# Tuning a nanobody against a RelE family toxin

The target is a bacterial RelE family toxin: MQYPDAEQPLKAWVDEAKNAQWRSPHDIKEKYKNASILKNNRVVFNIKGNEYRLIVSIFYPAGWLYIKFIGTHKQYDTIDANIIELKEFKK

The starting nanobody, numbered sequentially rather than by an antibody scheme: QVQLVESGGGLVQPGGSLRLSCAASGFTFGSNSINSMGWFRQAPGQGLEAVAAIKLRTGTAYYADSVKGRFTISRDNSKNTLYLQMNSLRAEDTAVYYCAARKRNLGIHIGNSAYWGQGTLVTVSS

Co-folded model of the target and the binder:
Amino acid sequence: MQYPDAEQPLKAWVDEAKNAQWRSPHDIKEKYKNASILKNNRVVFNIKGNEYRLIVSIFYPAGWLYIKFIGTHKQYDTIDANIIELKEFKK
Amino acid sequence: QVQLVESGGGLVQPGGSLRLSCAASGFTFGSNSINSMGWFRQAPGQGLEAVAAIKLRTGTAYYADSVKGRFTISRDNSKNTLYLQMNSLRAEDTAVYYCAARKRNLGIHIGNSAYWGQGTLVTVSS
């Protein structure tokens, strides 16, 4: 983890997400009111208050989550949240 | 090593059908190393969108709402091949379609938790 102070908040998020069984963006907004819902089933979460952004893509029918980005608020301002992909998926 | 090779893309008119294939090598369907596979697509200027997924052991299938009733995912374990039958195609289905295989599940995919094919282009146009 390249952000030591985000480790515990991110771990807490991971634990909740594994058990959540989110069926729609509505389920997410009930617990994460500050989450941003984007196109193509993407969601932006705030981690450790407003210091970090986590972008995930969610396949709601299967309950599968794909992390697309984790970084500081400043790094998030430099990317397009609607299309960013992790390095290993590169065209 | 795992390799996925898609085929079957092409140009088709709206309302038409195509069948995509994904030949897998480096693992056997039903083994403990890969438990599920799926199809993803990426339209120009867009991020990846999950289309359909299947558990290799049971055949349980999952679909995005946008394709439910029109697309069918299936696999043939004896041929080590995943399929996507696409019917009633629409212009918005135009995209590069990728086959993906998930490593044995840790719940949440981070980075390199999946193997990807090179993609096959589907164009739905008059």
């Amino acid at each position: 983890m390249q952000y030591p102070d985000a480790e515990q908040p991110l771990k807490a998020w991971v634990d909740e997400a594994k058990n959540a069984q989110w069926r729609s963006p509505h389920d997410i907004k009930e617990k994460y009111k500050n989450a941003s819902i984007l196109k193509n089933n993407r969601v932006v979460f705030n981690i450790k208050g407003n210091e970090y952004r986590l972008i995930v893509s969610i396949f709601y029918p299967a309950g599968w989550l794909y992390i697309k980005f984790i970084g500081t608020h400043k790094q998030y301002d430099t990317i397009d949240a609607n299309i960013i992909e992790l390095k290993e998926f590169k065209k | 090593q795992v390799q996925l090779v898609e085929s079957g893309g092409g140009l088709v008119q709206p309302g038409g059908s195509l069948r995509l294939s994904c030949a897998a090598s480096g693992f056997t369907f039903g083994s403990n190393s890969i438990n599920s596979m799926g199809w993803f697509r990426q339209a120009p200027g867009q991020g990846l969108e999950a289309v359909a997924a299947i558990k290799l052991r049971t055949g349980t299938a999952y679909y995005a709402d946008s394709v439910k009733g029109r697309f069918t995912i299936s696999r043939d374990n004896s041929k080590n091949t995943l399929y996507l039958q696409m019917n009633s195609l629409r212009a918005e289905d135009t995209a590069v379609y990728y086959c993906a295989a998930r490593k044995r599940n840790l719940g949440i995919h981070i980075g390199n938790s999946a193997y990807w094919g090179q993609g096959t282009l589907v164009t739905v146009s008059s």

All structures and outcomes here are computed predictions, untested by experiment.

## CDR2 and the CDR3 loop

The first mutant is A53S/Y62I/N112T. In the binder's CDR2, Ala53 rests on target Phe59 and Trp64, and Tyr62 on target Phe59, Pro61 and Ala62; in CDR3, Asn112 grazes target Glu88. Predicted binding trails that of the starting design, which remains the template. Ser53 hydrogen-bonds to Trp64 but leaves Phe59, Ile62 keeps the tyrosine's partners, and Thr112 has none. A hydroxyl may suit this aromatic patch poorly, though no mutation is isolated.

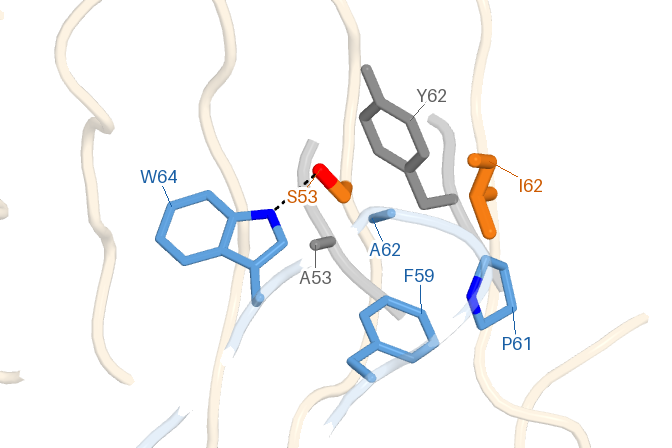
Y62I and A53S beside target Phe59, Pro61, Ala62 and Trp64, with old side chains gray, new ones orange and target residues blue. Only one of the repeated predictions is pictured each time, with dashes for its possible hydrogen bonds; a bond that most other predictions lack is treated as absent in the text.

L106I/G111H/N112G alters light CDR3 contacts: Leu106 brushes target Lys18, Gly111 target Leu86 and Glu88, and Asn112 the same glutamate. Mutant and template are predicted to bind about equally. Ile106 and His111 stay peripheral, and a new backbone hydrogen bond from Gly112 to Glu88 brings no evident net gain.

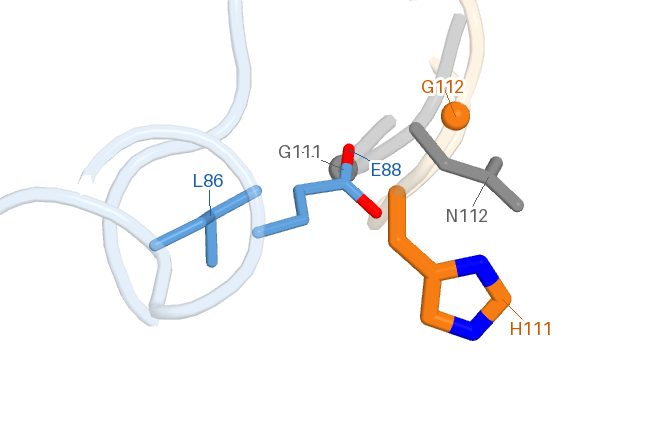
G111H and N112G beside target Leu86 and Glu88.

H109S/N112D changes Asn112 along with binder His109, which lies against target Tyr66 and pairs its backbone with target strand residues Leu65 and Ile67. Afterward, the binder is expected to bind much as before. Ser109 keeps only the Leu65 pairing, and Asp112 puts like charge beside target Glu88, suggesting a forgiving stretch of loop.

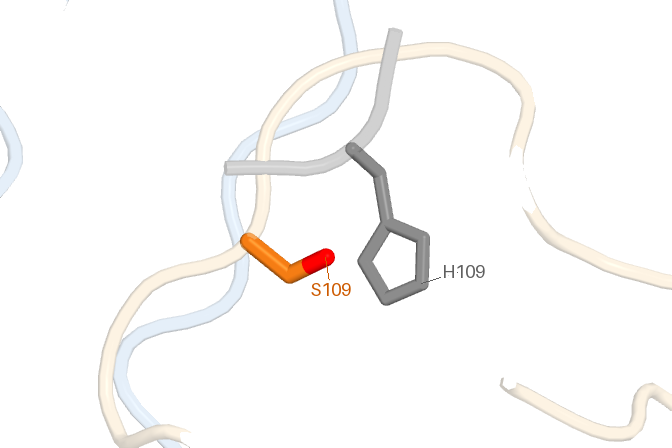
H109S, with the old binder laid onto the new pose.

Y62M/H109V/G111Y replaces the binder's tyrosine on the target's Phe59 patch, its strand-pairing histidine and its glycine near target Leu86. For modelled binding, the combination is neutral. Met62 loses Phe59, Val109 keeps target Leu65 and Tyr66, and Tyr111 settles on Leu86, so gains may offset losses.

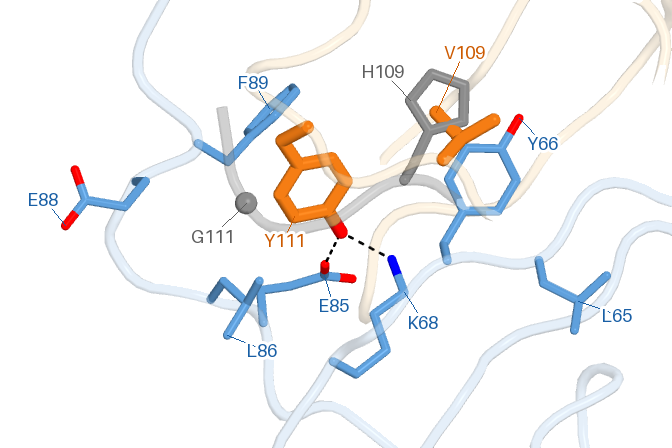
H109V and G111Y among target Leu65, Tyr66, Leu86 and their neighbors.

N105D/H109S/G111S revisits the same histidine and glycine, plus binder Asn105, which has no steady partner. It leaves an equally good binder, by prediction. Asp105 stays free and Ser109 pairs only with target Leu65, but Ser111 pairs with target Leu65 and Ile67, perhaps compensating.

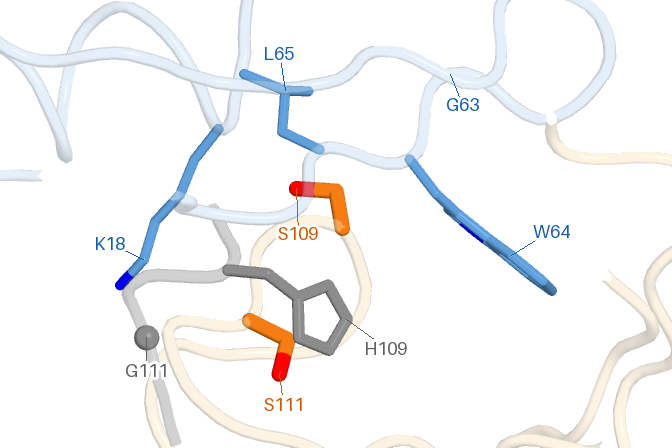
H109S and G111S near target Lys18, Gly63, Trp64 and Leu65, with the old binder laid onto the new pose.

G30S/N105Y/H109L combines the binder's noncontacting Gly30 and Asn105 with His109 on the target strand. The model estimates essentially unchanged binding. Ser30 and Tyr105 remain unengaged, while Leu109 retains contact with target Tyr66 and backbone pairing with target Ile67.

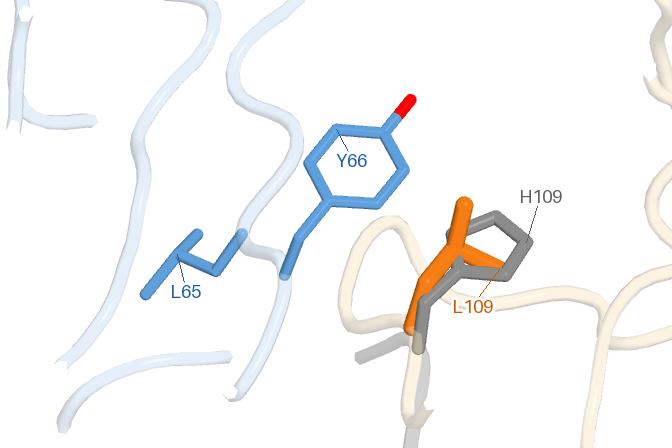
H109L beside target Leu65 and Tyr66.

H109Y/N112D again changes the binder residues facing target Tyr66 and Glu88. Computed binding resembles the template's. Tyr109 reproduces the histidine's contacts, and Asp112 only skims Glu88. Position 109 probably accepts such varied side chains because its hydrogen bonds come from the backbone.

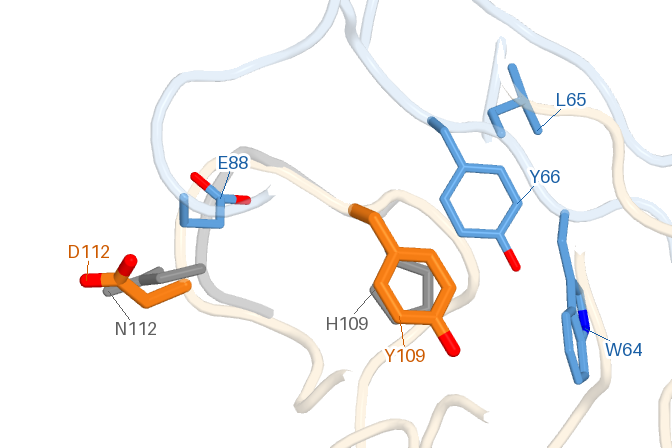
H109Y and N112D near target Trp64, Leu65, Tyr66 and Glu88.

## Along the target strand, Trp64 to Ile67

A53W/R102V, still made on the starting design, changes binder Ala53, on target Phe59 and Trp64, and binder Arg102, also on Trp64. Against the template, this mutant is predicted to bind far more weakly. It cannot be placed reliably on the target, so its contacts are unknown. Tryptophan may overfill the alanine's space, although losing the arginine could also matter.

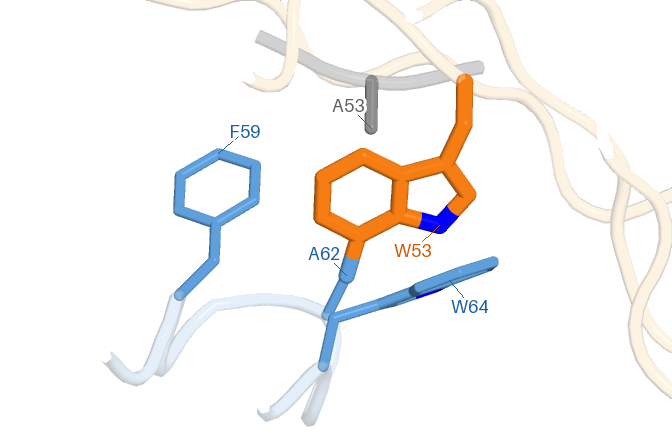
A53W with target Phe59, Ala62 and Trp64.

R102K/I110V changes the binder side chains resting on target Trp64 and Ile67, respectively. The binder is predicted to hold on about as before. Lys102 and Val110 keep those partners, plausibly because lysine preserves a long aliphatic stem and valine a branched hydrocarbon.

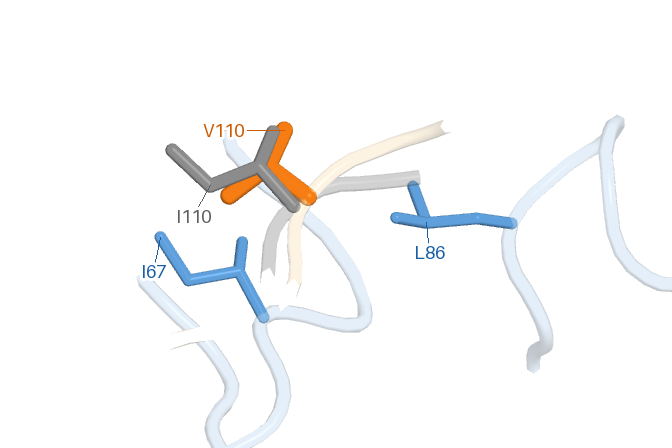
I110V beside target Ile67 and Leu86.

G107Y/S113P alters CDR3's Gly107 and Ser113, neither in lasting contact with the target. For predicted binding it is beneficial, and it becomes the template. The pose shifts: Pro113 meets target Tyr66, while Tyr107 stays free. Binder Lys55 reaches target Trp64, and binder Asn112 takes over from His109 on Tyr66 and the target's Ile67 backbone. Proline suits aromatic surfaces, and either mutation could stiffen the loop, so neither earns sole credit.

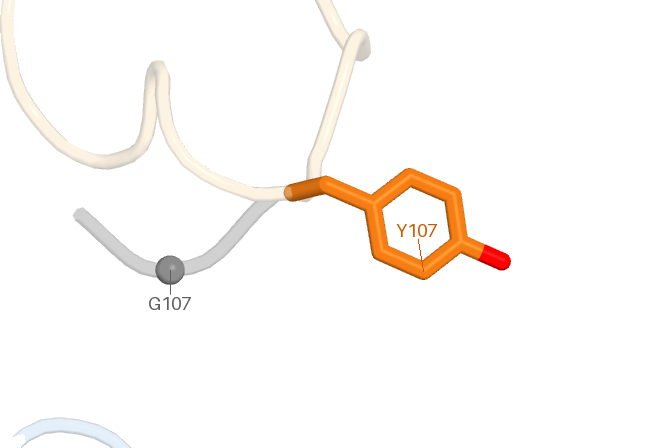
G107Y, with the old binder laid onto the new pose.

## Around target Trp64 and Phe59

S36T/R102W changes binder Ser36 and Arg102, both touching target Trp64. It leaves a weaker predicted binder than the new template. Both replacements still touch Trp64, and Trp102 adds target Tyr66, but binder Lys55 loses Trp64. Added bulk may displace a useful neighbor.

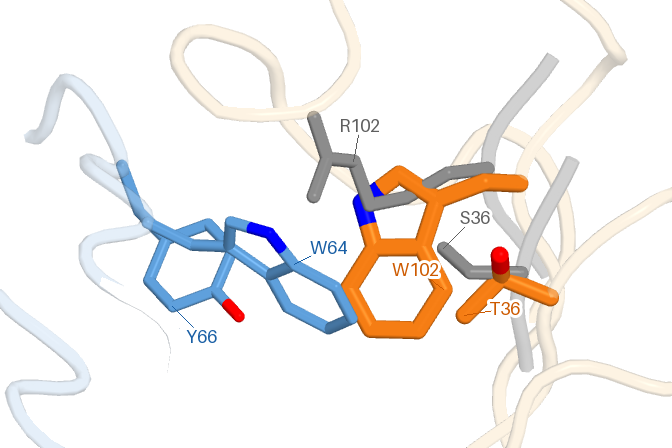
R102W and S36T beside target Trp64 and Tyr66.

In Y62S/G111S, binder Tyr62 starts on target Phe59, Pro61 and Ala62, and binder Gly111 now skims target Leu65 and Tyr66. The model estimates diminished binding. Ser62 loses Ala62, and Ser111 adds no firm contact. Serine probably covers this nonpolar patch less well than a ring does.

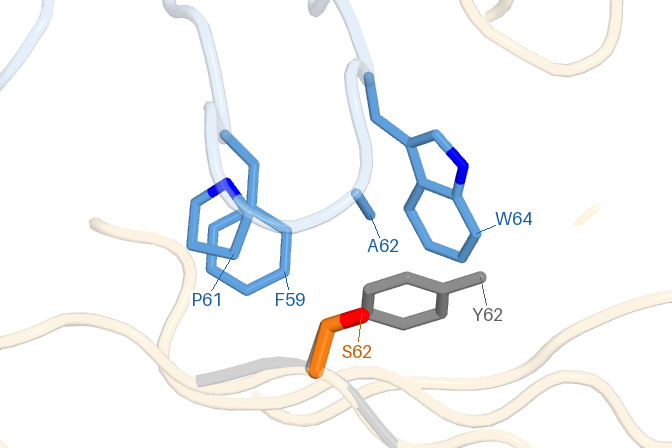
Y62S beside target Phe59, Pro61, Ala62 and Trp64.

S36N/K55W/G111I changes the binder's Ser36 and Lys55, on target Trp64, and its lightly engaged Gly111. Predicted binding falls behind the template's. Asn36 and Trp55 still touch Trp64, and Ile111 merely brushes target Leu65, so the contacts do not explain the loss.

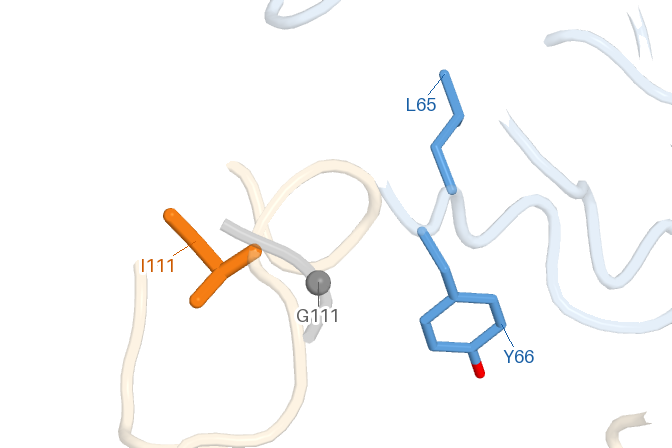
G111I beside target Leu65 and Tyr66.

A53I/Y62H/G111L changes binder Ala53, now touching only target Trp64, along with Tyr62 on the target's Phe59 patch and Gly111 by the strand. Of mutant and template, the mutant is expected to bind more weakly. Ile53 gains Phe59 and Leu111 gains target Leu65, but His62 loses target Pro61 and binder Arg102 leaves Trp64. Crowding at 53 or a smaller, more polar ring at 62 could be responsible.

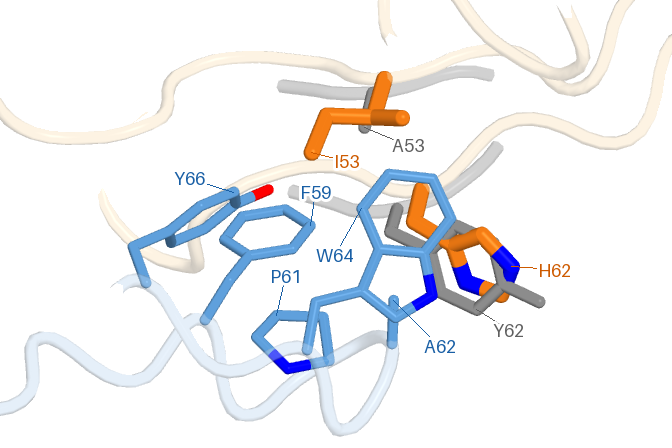
Y62H and A53I among target Phe59, Pro61, Ala62, Trp64 and Tyr66.

## The strand edge and its aromatic face

In H109S/I110M/N112G, binder His109 starts with no steady partner, Ile110 grazes target Leu65 and Ile67, and Asn112 lies on target Tyr66 and Ile67, bonding to the latter's backbone. After these mutations the binder is predicted to bind more tightly, and all are carried forward. The pose shifts again: Ser109 pairs with Leu65 and Ile67 and touches Tyr66, Met110 lies across target Ile67 and Leu86, and Gly112 recedes. Binder Tyr107 also pairs with Leu65, while framework Leu48 releases target Glu85. Better strand pairing and methionine's flexible hydrophobic reach may together explain the gain.

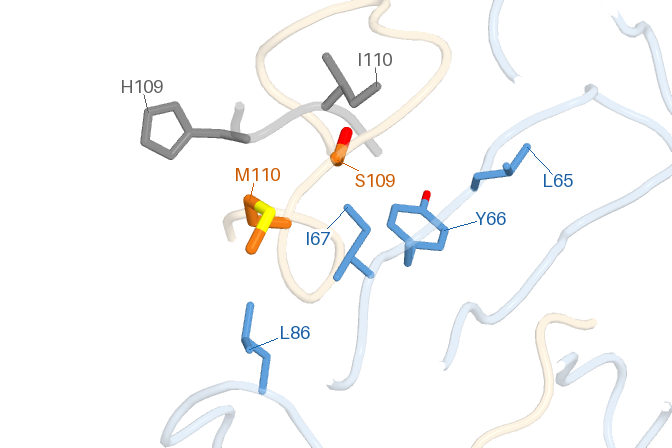
H109S and I110M near target Leu65, Tyr66, Ile67 and Leu86, with the old binder laid onto the new pose.

S36Q/R102P replaces binder Ser36, now scarcely reaching target Trp64, and binder Arg102, which touches that ring and hydrogen-bonds to target Tyr66. The pair benefits modelled binding and joins the template. Gln36 lies against Trp64 and hydrogen-bonds to it, while Pro102 retains Trp64 contact. In the framework, Phe40 engages Trp64 and Tyr66, and Leu48 regains its backbone bond to target Glu85. Glutamine may reach where the shorter threonine and asparagine cannot, and compact proline may let the framework approach.

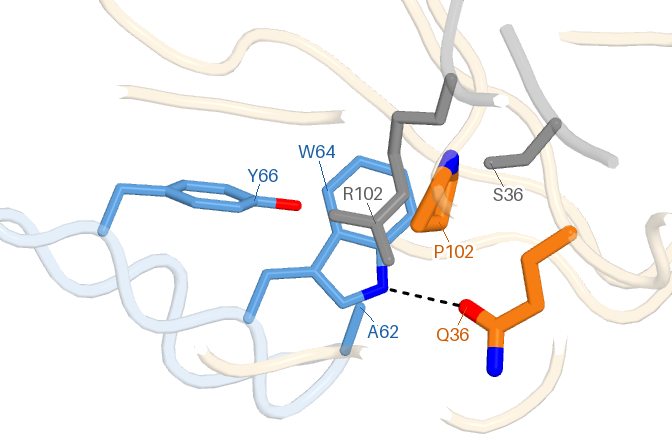
R102P and S36Q beside target Ala62, Trp64 and Tyr66.

A53S/G112V changes binder Ala53, again on target Phe59 and Trp64, and binder Gly112, which skims target Tyr66 and Phe89. It leaves a far weaker predicted binder. Ser53 once more trades Phe59 for a hydrogen bond to Trp64, and Val112 lands on target Lys18 and Leu65 in a shifted pose. Binder Gln36 loses its hydrogen bond, and binder Tyr62 leaves Phe59. Serine may compete with Gln36, or valine may forbid a bend that glycine allows.

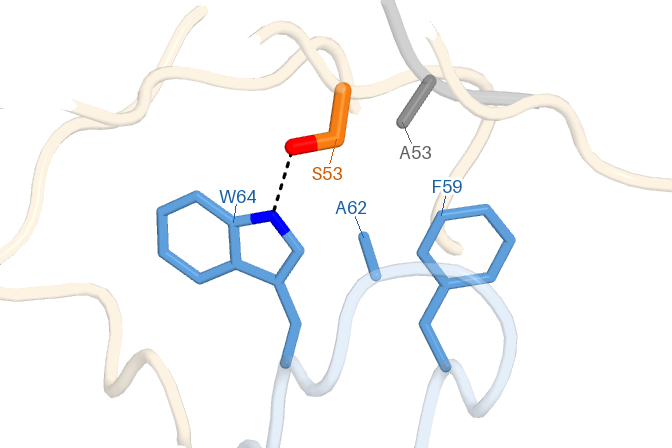
A53S beside target Phe59, Ala62 and Trp64.

## The whole interface

The best design carries S36Q/R102P/G107Y/H109S/I110M/N112G/S113P and is predicted to bind far better than the start: QVQLVESGGGLVQPGGSLRLSCAASGFTFGSNSINQMGWFRQAPGQGLEAVAAIKLRTGTAYYADSVKGRFTISRDNSKNTLYLQMNSLRAEDTAVYYCAAPKRNLYISMGGPAYWGQGTLVTVSS

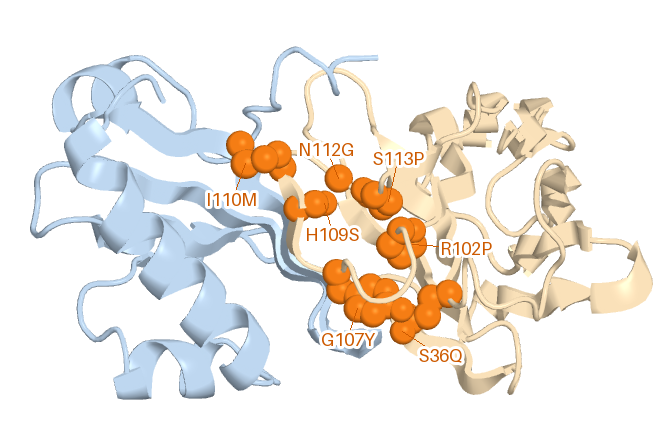
The final complex, with the target pale blue, the binder pale orange and side chains that differ from the start as orange spheres.

The predictions favor covering the target's aromatic face. Binder Gln36, Pro102 and Tyr107 surround target Trp64, offering a long polar side chain and rings to pack against. Binder Phe40 and Pro113 cover target Tyr66, while the binder's small Ala50 and Ala53 and large Tyr62 meet target Phe59.

They also favor CDR3 backbone pairing with target Leu65 and Ile67, through binder positions 107, 109 and 111. Hydrophobic side chains flank that pairing: binder Ile108 against the target helix at Ala17 and Lys18, and binder Met110 against target Ile67 and Leu86.

The predictions discourage replacing binder Ala53, putting small or more polar residues at 62, and adding tryptophan at 55 or 102, although each warning comes from combined mutations. Around target Trp64, they seem to favor close fit over added bulk.